# Reading a minibinder's interface with a DUF7000 protein

The starting design is an 87-residue helical minibinder set against the strands and loops of its target, a DUF7000 domain-containing protein from Bacillota.

Starting design: SLEDELAYVRDGVQLSFRAFFAVEDLYDAYREYGGHPAIDARDLERRIRAIVRLVLAGDTDETEALRDALMDEIERLVDEAERRRRR

Target: MGSLNQQIQVYKKQLDQGDIRKAYQGIIGYMMKLRNYFARKYPEYRLAGSIYQGYMDMTFFSLTNEYLREKKLKIAIVFLHESLQFEVWLSANNKIIQKKYWNIFQSKDWTYYSISSMEKGVDSILSYVLTANPDFDDLDSLTEEIESGTFQFIEDVQNFLEINKFD

The binder's second helix lays Phe17, Phe20 and Phe21 around the target's Phe60. The preceding loop runs past the target's Tyr52 and Tyr55, while the fourth helix meets its Asn93, Asn94 and Lys95.

All structures and binding changes here are computed, not measured. Each round makes its swaps in the baseline, the best design so far.

## The binder's loop and fourth helix

Problem: The binder's loop residue Leu15 hydrogen-bonds through its backbone to the target's Tyr52. Does L15G improve affinity?

Solution: No, predicted affinity drops. Gly15 keeps that bond, but the neighboring Val13 and Gln14 lose theirs to the target's Tyr55 and Asp57. Glycine probably makes the loop too flexible.

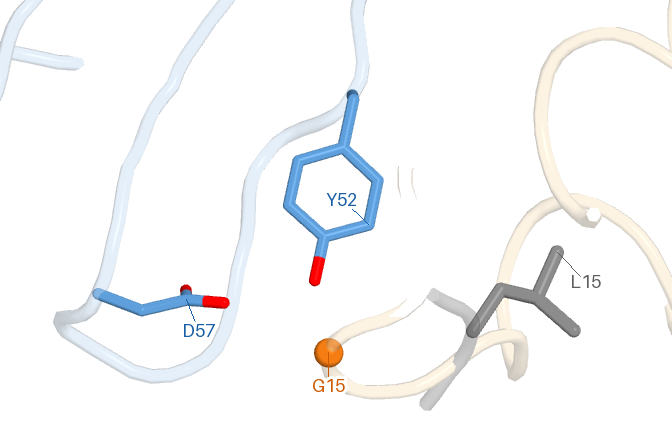
L15G near the target's Tyr52 and Asp57, with the old side chain gray, the new residue orange and target residues blue. Throughout, dashed lines are the polar contacts of just the one model drawn; the text follows the consensus of the predictions, so the two can differ.

Problem: In the binder's fourth helix, Arg67 hydrogen-bonds to the backbone of the target's Asn93. Could R67A cost some grip?

Solution: Yes, the modelled grip loosens. Ala67 makes no lasting contact, and new contacts elsewhere apparently cannot replace arginine's long reach.

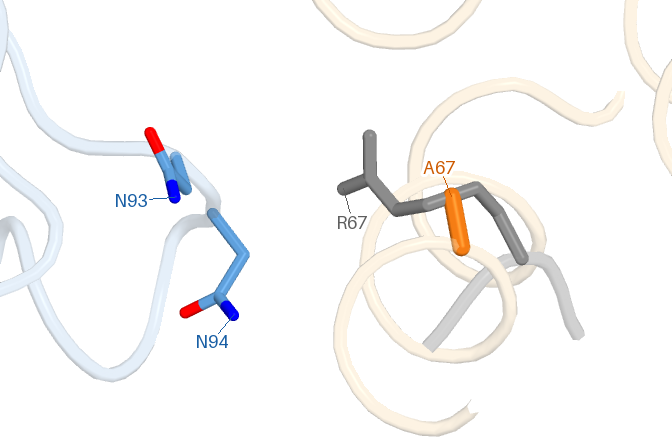
R67A beside the target's Asn93 and Asn94.

## The second helix and its surroundings

Problem: The binder's Phe21 rests on the target's Phe60, Ser62 and Lys74, while its Glu24 grazes Ala48 and Ser50. Judge F21L+E24D: does binding drop?

Solution: No, predicted binding climbs, and this becomes the baseline. Leu21 packs only against the target's Lys74, while Asp24 meets Ala48 and bonds to the Gly49 backbone. The binder's Arg10 and Asp11 gain bonds to Ser50, though its loop loses some to Tyr55 and Asp57. Smaller side chains may seat the helix closer, but neither swap can be credited alone.

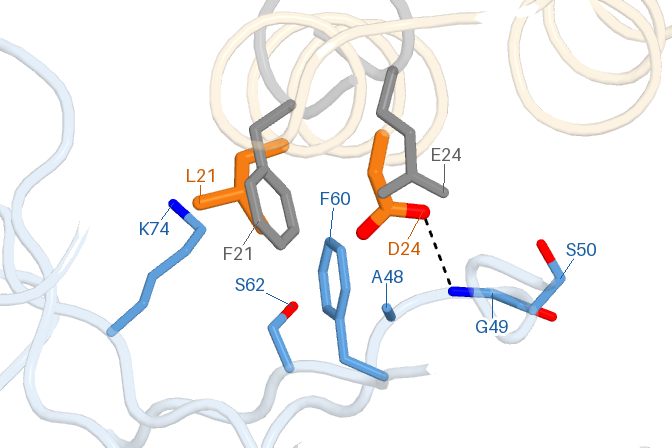
F21L+E24D with the target's Ala48, Gly49, Ser50, Phe60, Ser62 and Lys74.

Problem: The binder's Phe20 lies against the target's Ile51, Tyr52 and Phe60, and its fourth-helix Asp68 hydrogen-bonds to Asn94. Rate F20R+D68P: helps, hurts, or neutral?

Solution: It hurts predicted binding badly. Arg20 still meets Tyr52 and Phe60 and bonds to Ser50 and Ile51, while Pro68 only brushes Asn94. A charge in a greasy patch or a proline in a helix could be responsible.

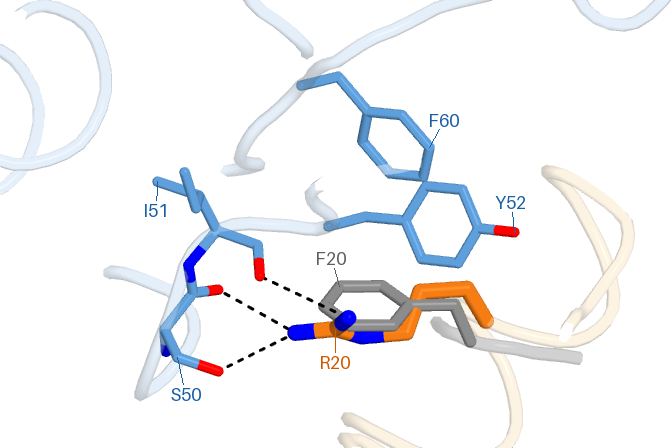
F20R among the target's Ser50, Ile51, Tyr52 and Phe60.

Problem: The binder's Phe17 fills a pocket of target residues Met58, Phe60, Ala76, Trp89, Ser91 and Asp123. Its Arg18 bonds to Ala92, Asn94 and Gln98 and forms a salt bridge with Asp123. Is F17M+R18K worth synthesizing for tighter binding?

Solution: No, it is predicted to bind worse. Lys18 keeps the salt bridge, but Met17 misses Met58 and Ser91. A flexible chain may fill the pocket less well than a ring, though the lysine could share the blame.

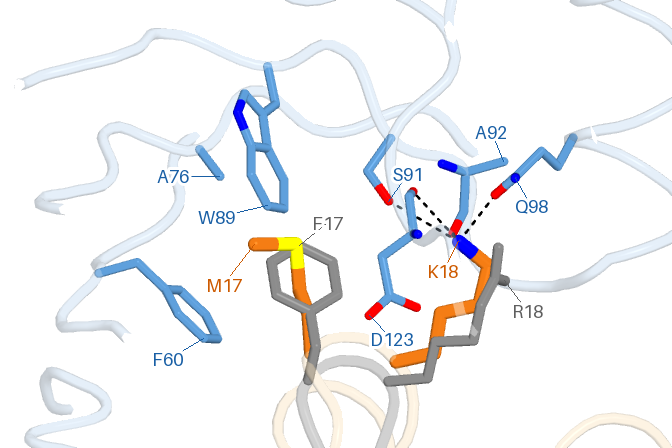
F17M+R18K with the target's Phe60, Ala76, Trp89, Ser91, Gln98 and Asp123.

Problem: With the binder's Phe17 in that pocket and its Asp68 bonded to the target's Asn94, does F17L+D68P improve affinity?

Solution: No, computed affinity falls steeply. Leu17 loses the target's Met58, Ala76 and Ser91, and Pro68 gives up the hydrogen bond. Either change could be costly.

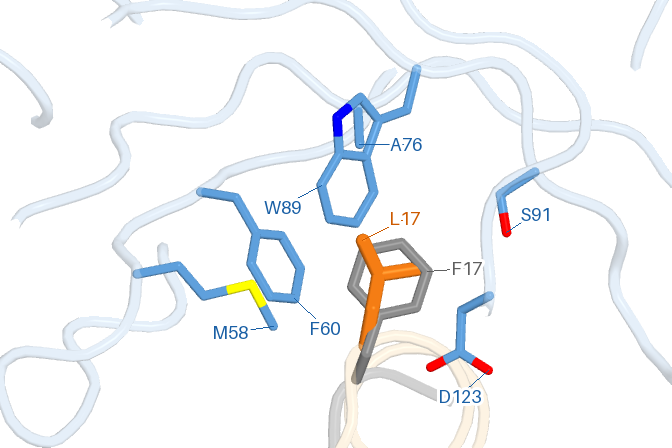
F17L amid the target's Met58, Phe60, Ala76, Trp89, Ser91 and Asp123.

## The polar edges

Problem: Could D68M alone, replacing the binder's hydrogen-bond partner for the target's Asn94, cost some grip?

Solution: Yes, the modelled grip loosens sharply. Met68 merely skims the target's Asn94 and Ile96, and the binder's Arg67 stops packing against Asn93. Methionine suits helices, so the missing polar group is the likely cause, and it may have mattered with proline too.

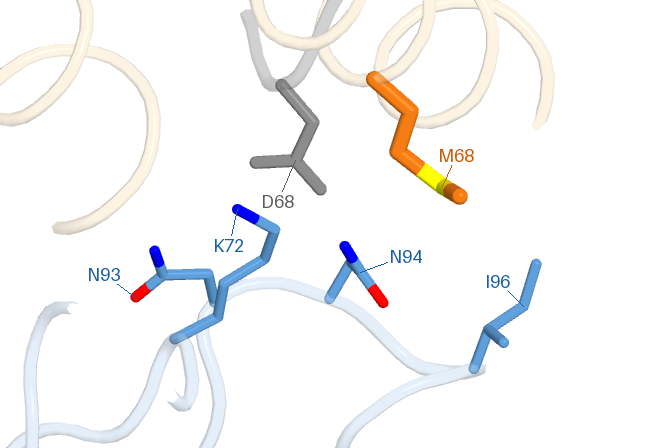
D68M near the target's Lys72, Asn93, Asn94 and Ile96.

Problem: The binder's Asp24 contacts the target's Ala48 and Gly49, and its fourth-helix Glu75 forms a salt bridge with Arg69. Judge D24R+E75Q: does binding drop?

Solution: Yes, predicted binding drops a long way. Arg24 bonds to the target's Ser62 but brings positive charge close to Lys74, and Gln75 loses the salt bridge. Both swaps remove acids facing a basic surface, a plausible joint cause.

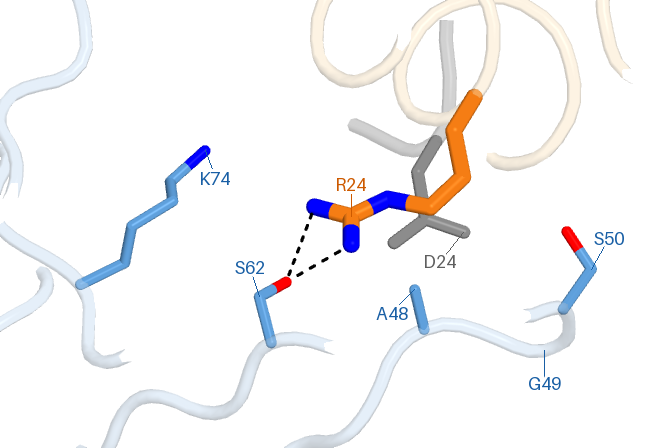
D24R with the target's Ala48, Gly49, Ser62 and Lys74.

Problem: The binder's second-helix Asp28 lightly touches the target's Arg46, and its fourth-helix Glu64 leans on Asn94. Rate D28K+E64K: helps, hurts, or neutral?

Solution: It is about neutral in the prediction, so the baseline stays. Lys28 packs against the target's Arg46 and bonds to the Leu47 backbone, while Lys64 loses contact. Gains and losses may cancel.

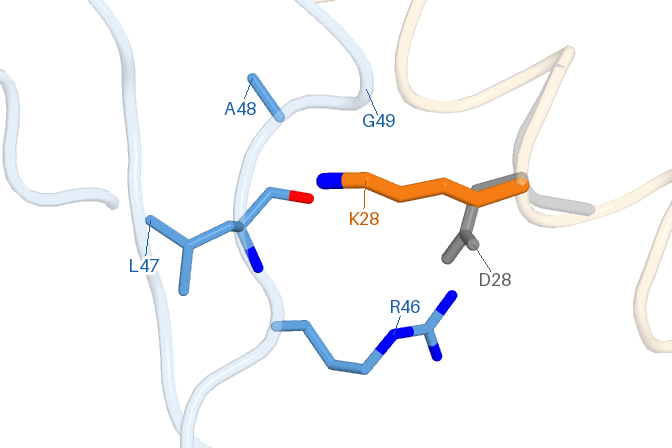
D28K beside the target's Arg46 and Leu47.

## The aromatic pocket and its rim

Problem: The binder's loop residue Gln14 packs against the target's Tyr55 and bonds to it through the backbone. Its Arg18 engages Ala92, Asn94, Gln98 and Asp123. Is Q14F+R18M worth making for tighter binding?

Solution: No, it is expected to bind far worse. Phe14 keeps only its packing, and Met18 rests on the target's Asn93 and Asn94 with no salt bridge or hydrogen bonds. Losing these polar links probably matters, though the swaps cannot be separated.

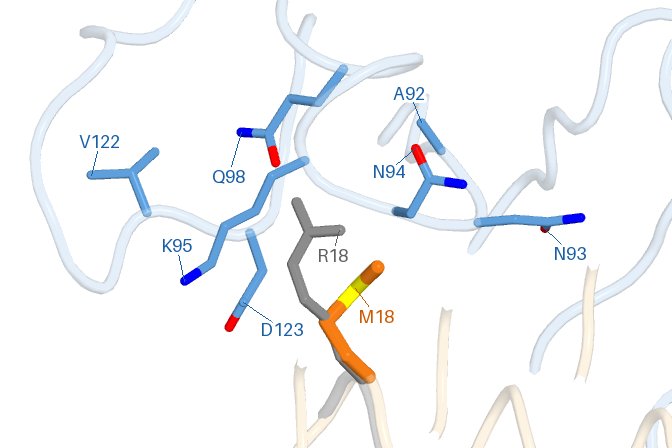
R18M near the target's Ala92, Asn93, Asn94, Gln98 and Asp123.

Problem: The binder's Phe17 spans the target's pocket from Met58 to Trp89. Does F17L by itself improve affinity?

Solution: No, predicted affinity plunges even without the proline. Leu17 retains the target's Phe60, Trp89 and Asp123 but misses Met58, Ala76 and Ser91. A new backbone bond to Asp123 apparently cannot make up for an underfilled pocket.

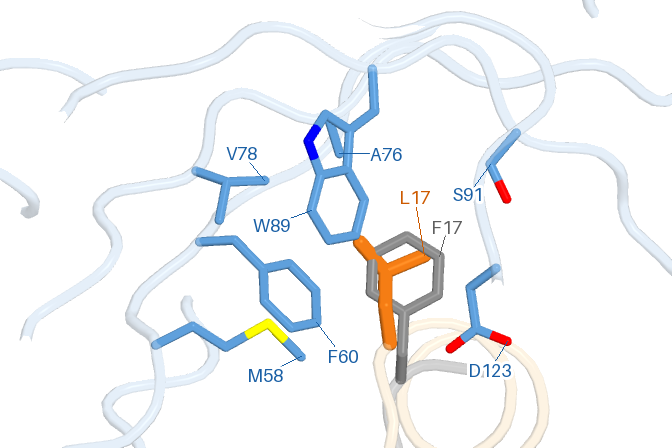
F17L with the target's Met58, Phe60, Ala76, Val78, Trp89, Ser91 and Asp123.

Problem: The binder's Phe17 occupies the same pocket, and its Glu64 rests on the target's Asn94. Could F17Y+E64H cost some grip?

Solution: Yes, the computed grip loosens. Tyr17 keeps all the ring's packing and adds a bond to the target's Ser91, while His64 only grazes Asn93 and Asn94. The contacts do not clearly explain the loss; burying a hydroxyl or weakening contact at position 64 could contribute.

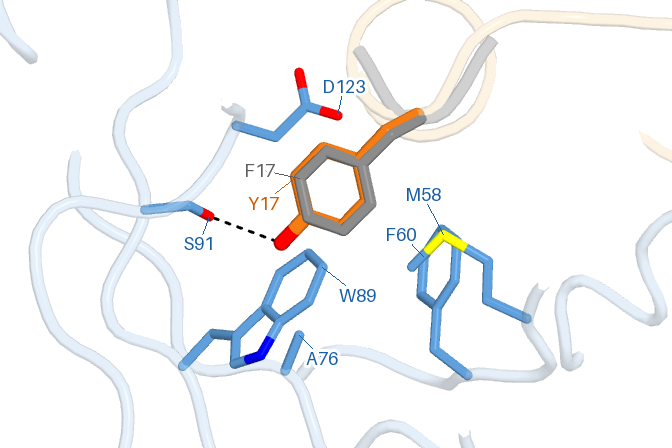
F17Y surrounded by the target's Met58, Phe60, Ala76, Trp89, Ser91 and Asp123.

Problem: The binder's Phe17 sits in the pocket, and its Asp24 bonds to the target's Gly49. Judge F17D+D24S: does binding drop?

Solution: Yes, predicted binding drops heavily. The pose is too uncertain to read contacts from. A small acid would plausibly be unwelcome among aromatic rings and beside the target's Asp123, though Ser24 may add to the loss.

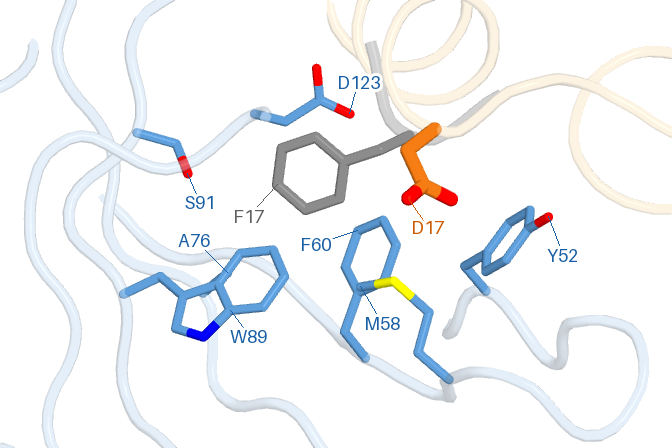
F17D with the target's Met58, Phe60, Trp89 and Asp123.

## Along the fourth helix

Problem: The binder's Ala65 has no lasting contact with the target. Rate A65L: helps, hurts, or neutral?

Solution: It helps predicted binding and becomes the baseline. Leu65 reaches the target's Asn94, and the binder's Glu64 and Asp68 now pack against Asn93. The larger side chain seems to fill spare room while leaving the polar partners in place.

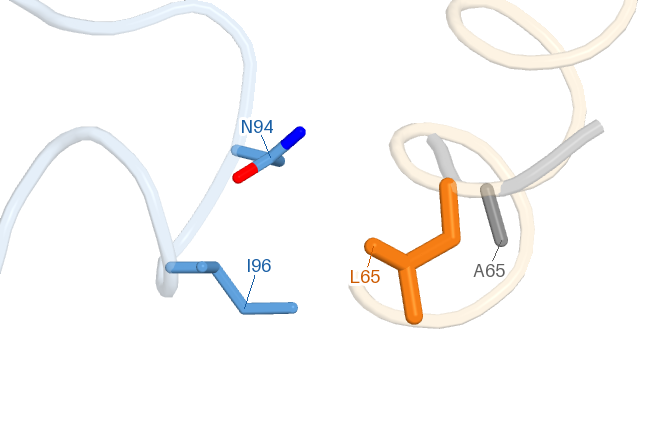
A65L next to the target's Asn94 and Ile96.

Problem: The binder's loop residue Ser16 makes no regular target contact, and its Glu75 pairs with the target's Arg69. Is S16N+E75D worth synthesizing for tighter binding?

Solution: Likely yes: predicted binding improves, and both swaps are kept. Asn16 brushes the target's Tyr52, Asp75 preserves the salt bridge, and the binder's Leu21 gains contact with Phe60. These small shifts do not reveal which swap helps.

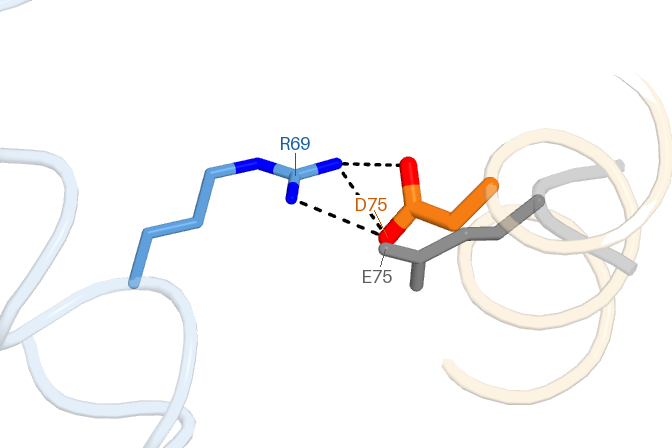
E75D facing the target's Arg69.

## What this target wants

The best design carries S16N+F21L+E24D+A65L+E75D. It is predicted to bind far better than the start, with a confidently modelled interface.

Final design: SLEDELAYVRDGVQLNFRAFLAVDDLYDAYREYGGHPAIDARDLERRIRAIVRLVLAGDTDETELLRDALMDEIDRLVDEAERRRRR

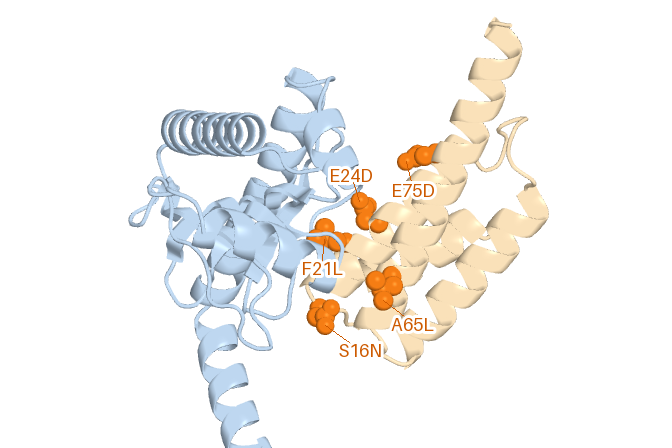
The final complex, with the target pale blue, the binder pale orange and side chains that differ from the start as orange spheres.

The predictions favor phenylalanine at binder position 17, filling the pocket around the target's Phe60 and Trp89, flanked by hydrophobic Phe20 and Leu21. At the target's Asn93 and Asn94, they favor hydrogen bonding from the binder's Arg67 and Asp68, with Leu65 adding packing. Arg18 also looks worth keeping, although it was only changed in pairs and is not among the final design's main contacts.

Acids appear to suit the basic edges: the binder's Asp24 pairs with the target's Arg46, Asp25 with Lys74, Asp72 with Lys72 and Asp75 with Arg69. Positions 28 and 64 tolerate lysine when changed together.

The predictions argue against a smaller side chain at 17, glycine at 15, alanine at 67 and loss of the polar group at 68. On paired evidence only, they also discourage arginine at 20 or 24 and an uncharged residue at 18 or 75.